A tyrosine on an exposed strand lies at the centre of this site, with a helix on either side. The target is a bacterial nucleotidyl transferase domain-containing protein, and the binder is a 73-residue minibinder. All structures and effects on binding here are computed, not measured.

Target: MKAMLLAAGEGTRLRPHTEKLPKPMISISGKAILEHNVDLLARYGIPEVAINLHHCAEVVVNHFGDGSGFGVNITYSYEPELLGTAGAVKKLERFFEGTFLVIYSDNLINCDLRRLVAFHHEHGGIATIALHYRDDVSQSGVVALNGNDRVTHFLEKPQAERAISHWVNAGVLVLETEVLKYIPSRTPSDFGREVLPSLLGQGERLYGYRLCEGEEIWWIDRIEDLDHVLNSFKGIEPRESY

Starting binder: MRRLRRDNGSFVILEPDDDDDDDDPDFVRIIVRVYDKNGKLKKEYRARFLSDTFNDDSSDEDLRKIVFDPDDD

Predicted structure:
Amino acid sequence: MKAMLLAAGEGTRLRPHTEKLPKPMISISGKAILEHNVDLLARYGIPEVAINLHHCAEVVVNHFGDGSGFGVNITYSYEPELLGTAGAVKKLERFFEGTFLVIYSDNLINCDLRRLVAFHHEHGGIATIALHYRDDVSQSGVVALNGNDRVTHFLEKPQAERAISHWVNAGVLVLETEVLKYIPSRTPSDFGREVLPSLLGQGERLYGYRLCEGEEIWWIDRIEDLDHVLNSFKGIEPRESY
Amino acid sequence: MRRLRRDNGSFVILEPDDDDDDDDPDFVRIIVRVYDKNGKLKKEYRARFLSDTFNDDSSDEDLRKIVFDPDDD
Repeated sequence: MKAMLLAAGEGTRLRPHTEKLPKPMISISGKAILEHNVDLLARYGIPEVAINLHHCAEVVVNHFGDGSGFGVNITYSYEPELLGTAGAVKKLERFFEGTFLVIYSDNLINCDLRRLVAFHHEHGGIATIALHYRDDVSQSGVVALNGNDRVTHFLEKPQAERAISHWVNAGVLVLETEVLKYIPSRTPSDFGREVLPSLLGQGERLYGYRLCEGEEIWWIDRIEDLDHVLNSFKGIEPRESY
Repeated sequence: MRRLRRDNGSFVILEPDDDDDDDDPDFVRIIVRVYDKNGKLKKEYRARFLSDTFNDDSSDEDLRKIVFDPDDD
């Protein structure tokens, strides 16, 4: 199984931390956000990793190299112009085969990838969206499900009075390569704005995997979020008390 | 092989890592060697890219954005 880590974002809301670093290279508890997500893939035995690059690309490449020091094999895709989340995946279409993962590497993710992939195969859809519960959904891709976990509606960044659900795209997708035909070549395209809605409109089967107890996403969109996550990870670290 | 110089006289050499076990033409593995202004090797690493990143048409400007540290002294 192959995976892509989306790492091309500029993170302008996190300035000055992002002036000389891409957002995924911000350090949380001594490791970059992107490194936490690389470690997640390695933990679940998914060593074939693609990473897209744009802002401060040399920082990422200098840190990870070929990925061997992290238990993975990294292939980079440099984007002189941003292609969006789906456009980046389309550019790397020759890297993917069968079922693959896409992870938005600008947040910290604790997801049981084995359970997520098993769920995807059990439901047999073209795509599965990992979902997290949020009180405020205005900055997220909002997903409504039927009683069989099938996605019925997808609404990107709705105003609060128009929100149809508290379940939001957690930034982990399980995709079949058939998704790639819905993504135009050499054209900016996002999963949330264009591709996921288009799959629904074409009658494709999308499923939502609601994150279980012990799974979590730490959103890092603003400086307040960063401060919160730094405090939360300090509470997670104490294993030294054998 | 590509040679990319900084204004301070430091430079980077990029070479294909021609490991005969990798026959996929869509991808390329590159050895990156970073030298200081005195020609001393400071860092060496490998990286794998889509082949469109490192081909005969790749600009020095684009390659600099991928492999230079702008603050290296």

In the starting model, the binder's fourth strand pairs with the target's strand at that tyrosine, Tyr76. Every change is in the binder, and each mutant is compared with the parent, the best design so far.

## Mutant 1

Q: Do p.Arg48His, p.Ser58Thr and p.Phe68Val raise, lower or preserve binding?

A: They are predicted to raise it, and this becomes the parent. Strand residue His48 keeps arginine's hydrogen bonds to target Thr75 and Tyr76. In the loops, Thr58 stays off the interface and Val68 still grazes target Glu58. Binder Val67 gains a backbone hydrogen bond to target Asn62, which may help, but no single change can be credited.

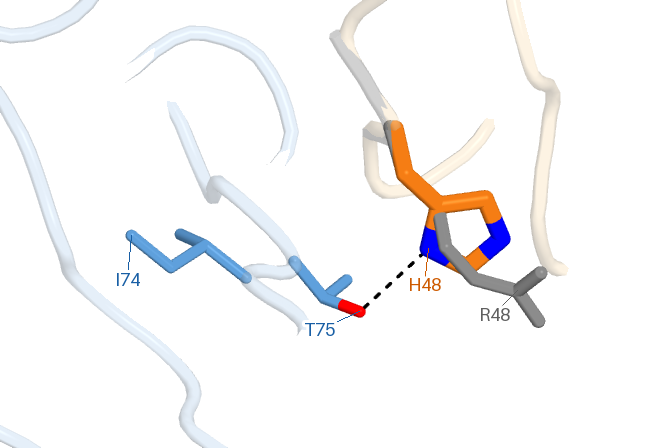
Position 48 (p.Arg48His) beside target Ile74 and Thr75, with the old side chain gray, the new one orange and target residues blue. The close-ups each come from a single predicted structure, whose polar contacts are dashed; the text goes by what most predictions agree on, which may be fewer bonds.

## Mutant 2

Q: Good or bad for binding: p.Tyr45Phe with p.Asp62Thr?

A: Good, by prediction, and both carry forward. Strand residue 45 sheds its hydroxyl and still covers target Val61 and Asn62. On the binder's helix, Thr62 packs against target Tyr78, where the parent's aspartate had no steady contact. Both lower polarity, which plausibly suits these surfaces.

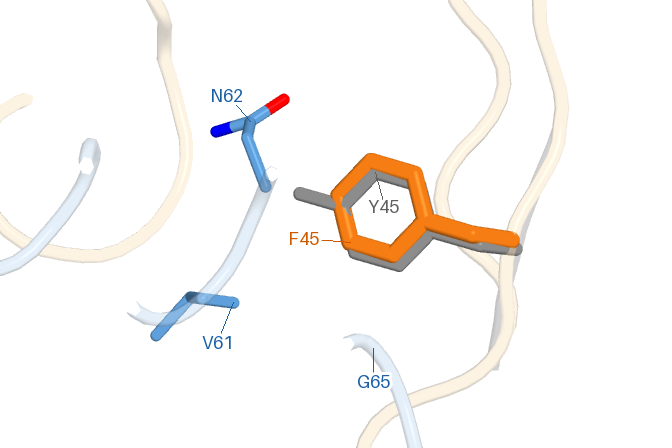
The p.Tyr45Phe change near target Val61, Asn62 and Gly65.

## Mutant 3

Q: Should p.Leu50Phe and p.Lys65Arg go into affinity maturation?

A: No; they are predicted to undermine binding. Leu50, on the pairing strand, touches target Ser77, Lys91 and Leu92. Phenylalanine keeps only Lys91 of these, perhaps because a rigid ring fits poorly. Helix residue 65 retains its backbone bond to target Glu58.

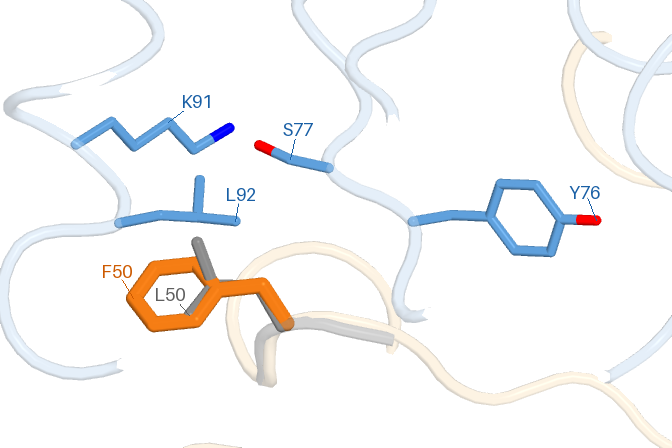
The p.Leu50Phe change among target Tyr76, Ser77, Lys91 and Leu92.

## Mutant 4

Q: Stronger binder, weaker binder or no change: where does the mutant with p.Phe49His, p.Val68Ala and p.Asp72Asn belong?

A: A much weaker binder is predicted, with no reliable placement on the target. Strand residue Phe49 lay against target Val61 and Tyr76, while loop residues 68 and 72 contributed little or no contact. A polar ring may be unwelcome on that greasy patch, though this remains a guess.

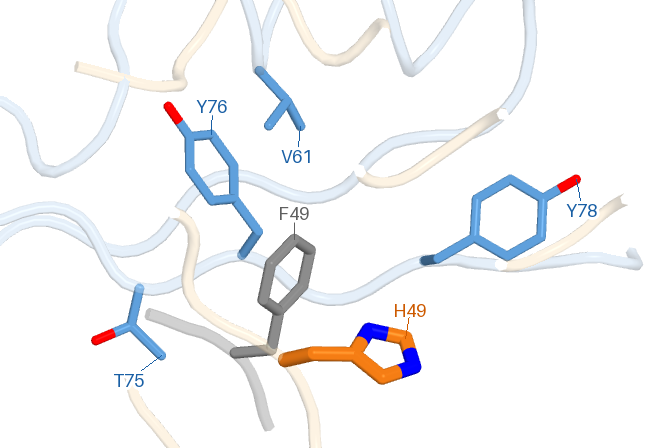
The p.Phe49His change, laid onto the parent's pose, near target Val61, Tyr76 and Tyr78.

## Mutant 5

Q: Do p.Phe27Trp, p.Phe45Leu and p.Ile66Trp sacrifice binding strength?

A: Yes, a large loss is predicted. Trp27, on the third strand, adds target Leu92 to its contacts, and helix residue Trp66 still meets target Tyr78. However, Leu45 loses target Val61, and the bond from binder Val67 to target Asn62 disappears. The bulky rings, the smaller leucine or both may unsettle the fit.

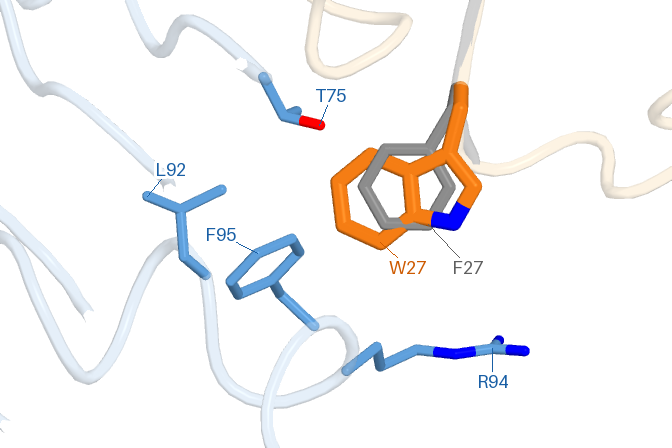
The p.Phe27Trp change beside target Thr75, Leu92, Arg94 and Phe95.

## Mutant 6

Q: Would a mutant with p.Asp26Leu, p.Phe49Tyr and p.Pro70Ile bind more weakly than the parent, or more strongly?

A: Far more weakly, the model suggests. Loop residue 26 gives up its salt bridge to target Arg94, Tyr49 loses target Val61, and loop residue 70 shifts from target Glu58 to Asn62. Again a polar ring at 49 accompanies a drop, but the causes are entangled.

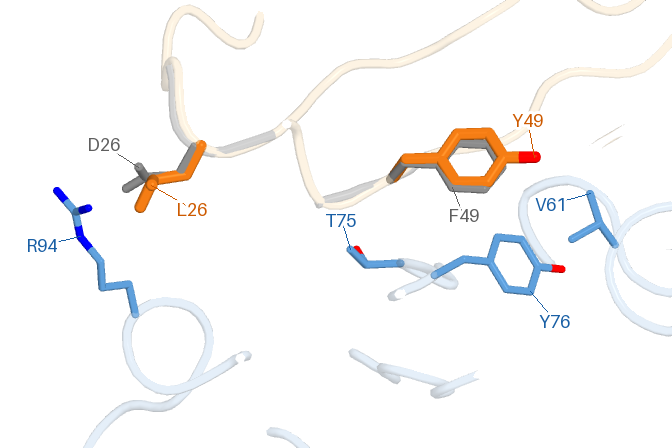
The p.Phe49Tyr and p.Asp26Leu changes with target Val61, Thr75, Tyr76 and Arg94.

## Mutant 7

Q: Do p.Phe49Ala, p.Val67Phe and p.Asp69Met raise, lower or preserve binding?

A: They raise predicted binding, giving a new parent. Ala49 keeps target Tyr76 but releases Val61, which helix residue Phe67 now covers. In the following loop, Met69 lies across target Glu58, Val59 and Asn62, where aspartate made only glancing contact. Phe67 may compensate for the missing ring, and removing an acid near target Glu58 may ease repulsion.

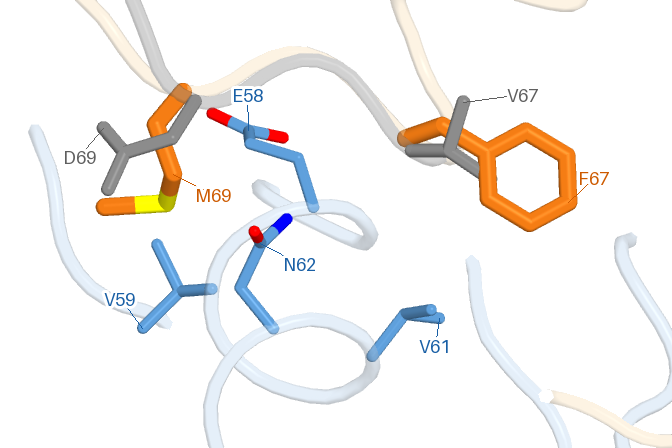
The p.Val67Phe and p.Asp69Met changes against target Glu58, Val59, Val61 and Asn62.

## Mutant 8

Q: Good or bad for binding: p.Asp7Pro, p.Asp20Arg and p.Asp26Ala?

A: Neither, as modelled, so the parent stays. Loop positions 7 and 20 lie off the interface. Ala26 touches target Arg94 without the salt bridge, so that bridge seems dispensable and an unlikely sole cause of mutant 6's drop.

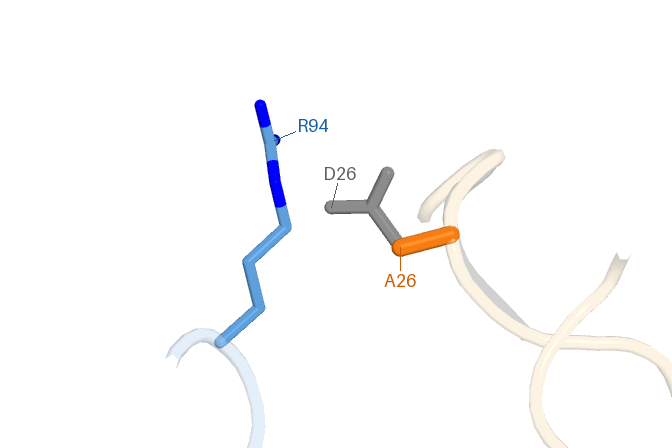
The p.Asp26Ala change next to target Arg94.

## Mutant 9

Q: Should p.Phe27Met, p.Arg46Lys and p.Leu50Gln go into affinity maturation?

A: No; computed binding falls. Met27 keeps target Thr75 and Phe95, and strand residue Lys46 keeps target Asp66. Gln50 adds hydrogen bonds to target Ser77 and Lys91, while binder His48 stops packing on target Thr75. The new bonds may not repay the cost of taking an amide out of water.

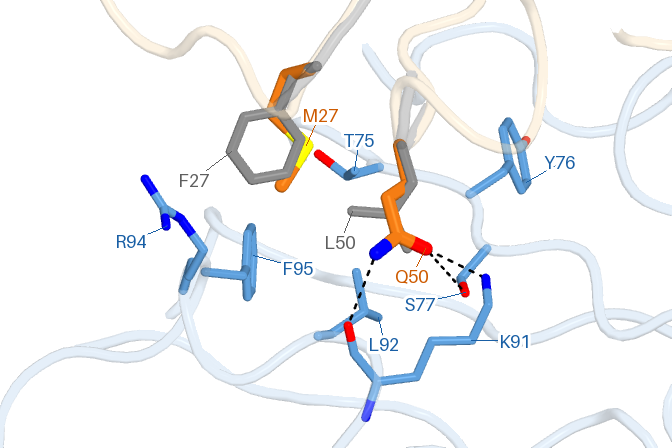
The p.Leu50Gln and p.Phe27Met changes near target Thr75, Ser77, Lys91, Leu92 and Phe95.

## Mutant 10

Q: Stronger binder, weaker binder or no change: where does the mutant with p.Asp18Pro, p.Thr53Val and p.Arg64Lys belong?

A: No real change is predicted. Loop residue 18 has no steady contact. Loop residue 53 and helix residue 64 only skim target Tyr78 and Glu58, respectively, before and after.

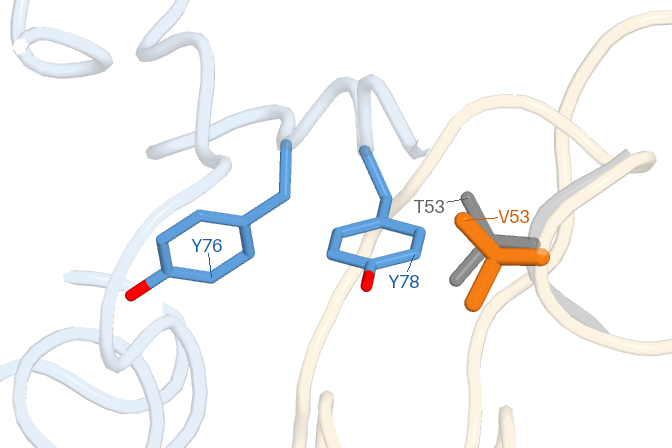
The p.Thr53Val change near target Tyr76 and Tyr78.

## Mutant 11

Q: Do p.Asp7Pro, p.Val12Thr and p.Arg46Lys sacrifice binding strength?

A: No, predicted strength is preserved. Positions 7 and 12 are away from the target. Lys46 keeps the packing and backbone bond with target Asp66, so mutant 9's loss more likely arose at 27 or 50.

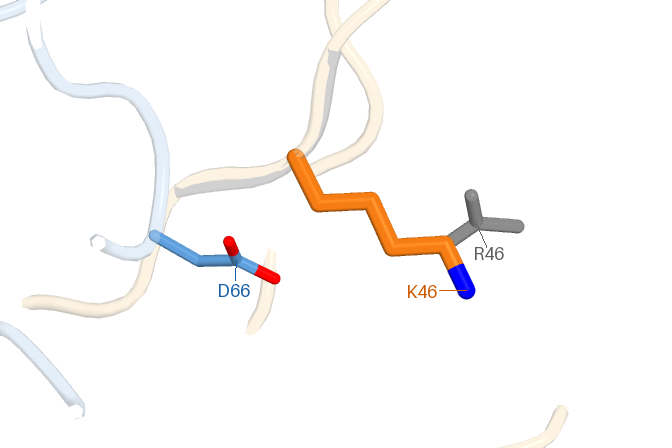
The p.Arg46Lys change beside target Asp66.

## Mutant 12

Q: Would a mutant with p.Val34Lys and p.Asn38His bind more weakly than the parent, or more strongly?

A: Probably neither; the predictions are roughly equal. Lys34 reaches from the third strand to hydrogen-bond with target Asn62, which valine did not contact, while loop residue 38 stays clear. Water may compete for such a bond, limiting its value.

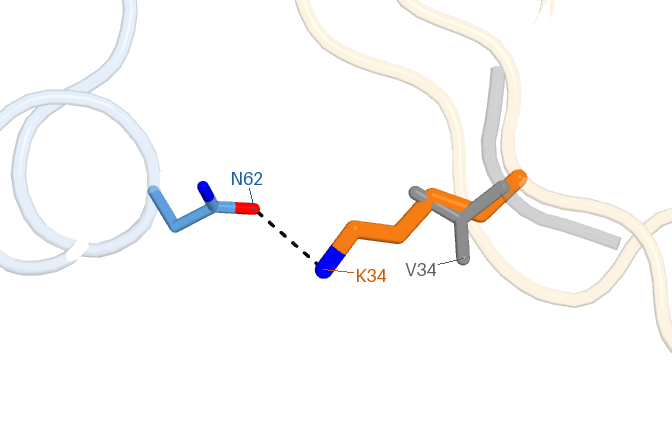
The p.Val34Lys change near target Asn62.

## Mutant 13

Q: Do p.Val34Lys, p.Arg46Lys and p.Phe54Tyr raise, lower or preserve binding?

A: They are predicted to preserve it. Lys34 again bonds to target Asn62, and Lys46 holds target Asp66. Neither ring at loop position 54 steadily touches the target.

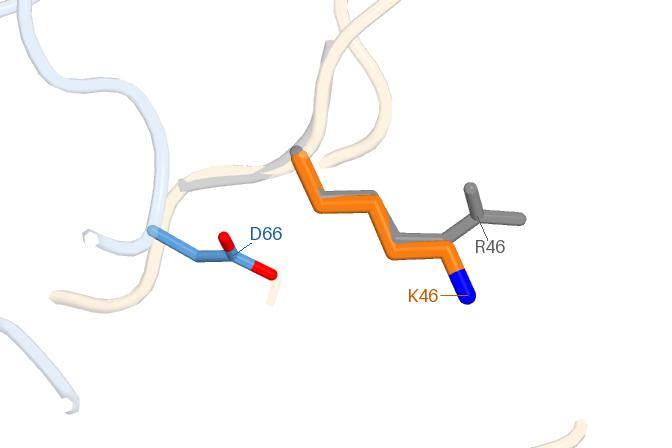
The p.Arg46Lys change with target Asp66.

## Mutant 14

Q: Good or bad for binding: p.Arg46Lys, p.Val68Lys and p.Met69Leu?

A: Very bad, by prediction. Leu69 keeps target Asn62 but loses Glu58 and Val59, and Lys68 merely grazes Glu58. Binder Phe45 and Phe67 both lose contacts with target Asn62. Lys46 keeps only its backbone bond, but it was tolerated before, so suspicion falls on 68 and 69. Branched leucine may lack methionine's reach.

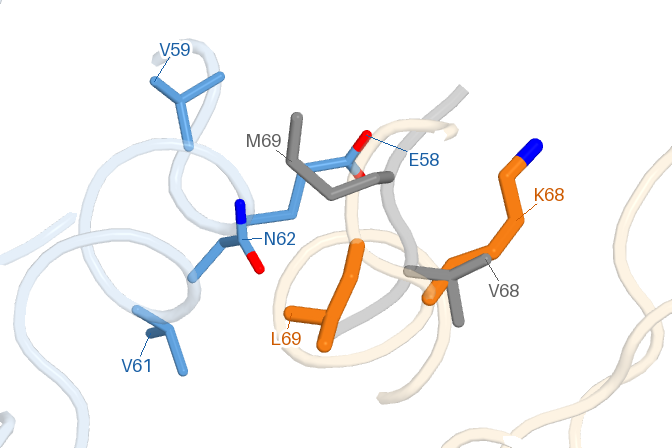
The p.Met69Leu and p.Val68Lys changes beside target Glu58, Val59, Val61 and Asn62.

## Mutant 15

Q: Should p.Lys43Ile, p.Lys65Arg and p.Ile66Leu go into affinity maturation?

A: No; predicted binding falls sharply, and the model cannot place the binder with confidence. In the parent, strand residue Lys43 bonds to the backbone of target Asn62, which isoleucine's side chain cannot do. Helix residues Lys65 and Ile66 meet target Glu58 and Tyr78. Any of the three could be responsible.

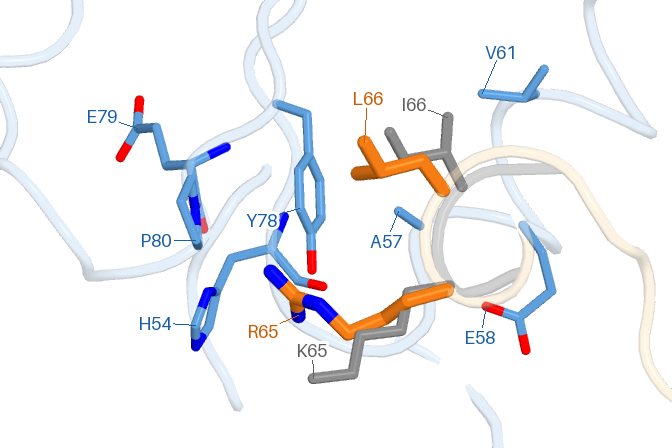
The p.Ile66Leu and p.Lys65Arg changes, laid onto the parent's pose, near target Ala57, Glu58, Val61 and Tyr78.

## Mutant 16

Q: Stronger binder, weaker binder or no change: where does the mutant with p.Val34Lys and p.Leu50Ala belong?

A: A far weaker binder is expected. Ala50 keeps its backbone bond to target Tyr76 but no longer reaches Ser77, Lys91 or Leu92. Binder contacts with target Asn62 also thin out, and Lys34 makes none. Since Lys34 was tolerated twice, shortening residue 50 is the likely cause.

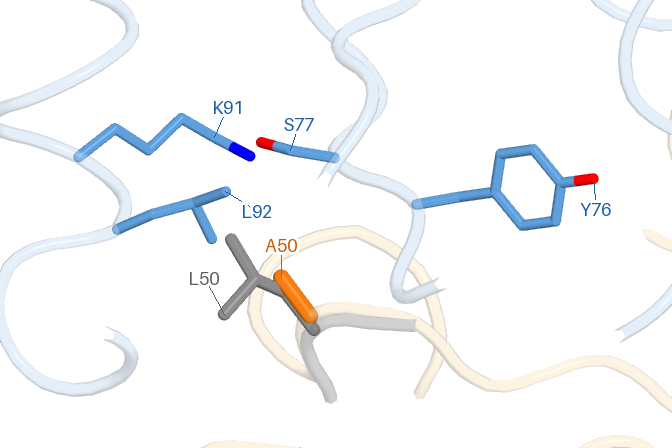
The p.Leu50Ala change among target Tyr76, Ser77, Lys91 and Leu92.

## What the target wants

The best design is mutant 7, which also carries the changes of mutants 1 and 2. Its modelled interface is confident, and its predicted binding far exceeds the starting binder's.

Final binder: MRRLRRDNGSFVILEPDDDDDDDDPDFVRIIVRVYDKNGKLKKEFRAHALSDTFNDDTSDETLRKIFVMPDDD

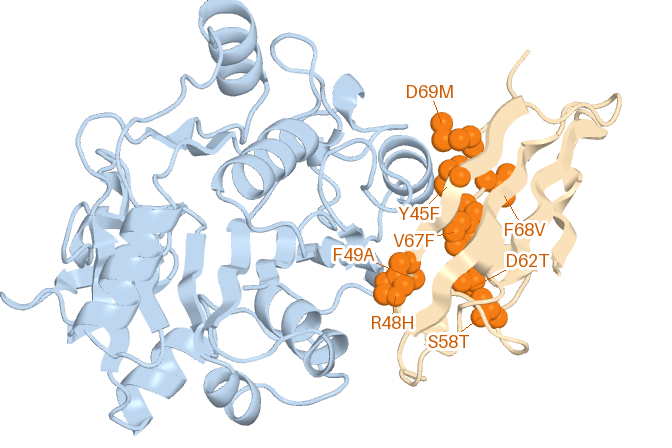
The final complex, with the target pale blue, the binder pale orange and side chains that differ from the start as orange spheres.

The predictions favor a strand held by backbone bonds from binder 46, 48 and 50 to target Asp66 and Tyr76. Position 46 accepts arginine or lysine, histidine serves at 48, and leucine suits 50: every mutant with a larger, smaller or polar replacement there did worse.

Along the target's Glu58 to Asn62 helix, they favor hydrophobic cover from binder Phe45, Phe67 and Met69, with small Ala49 alongside and Lys43 as a hydrogen-bond donor. Binder Thr62 and Ile66 cover target Tyr78, and binder Phe27 covers target Thr75 and Phe95.

They argue against polar rings at binder 49, tryptophan at 27 and 66, leucine at 45 and 69, and arginine at 65, although each was tried only alongside other changes. The salt bridge from binder 26 and an extra hydrogen bond from 34 appear to matter little.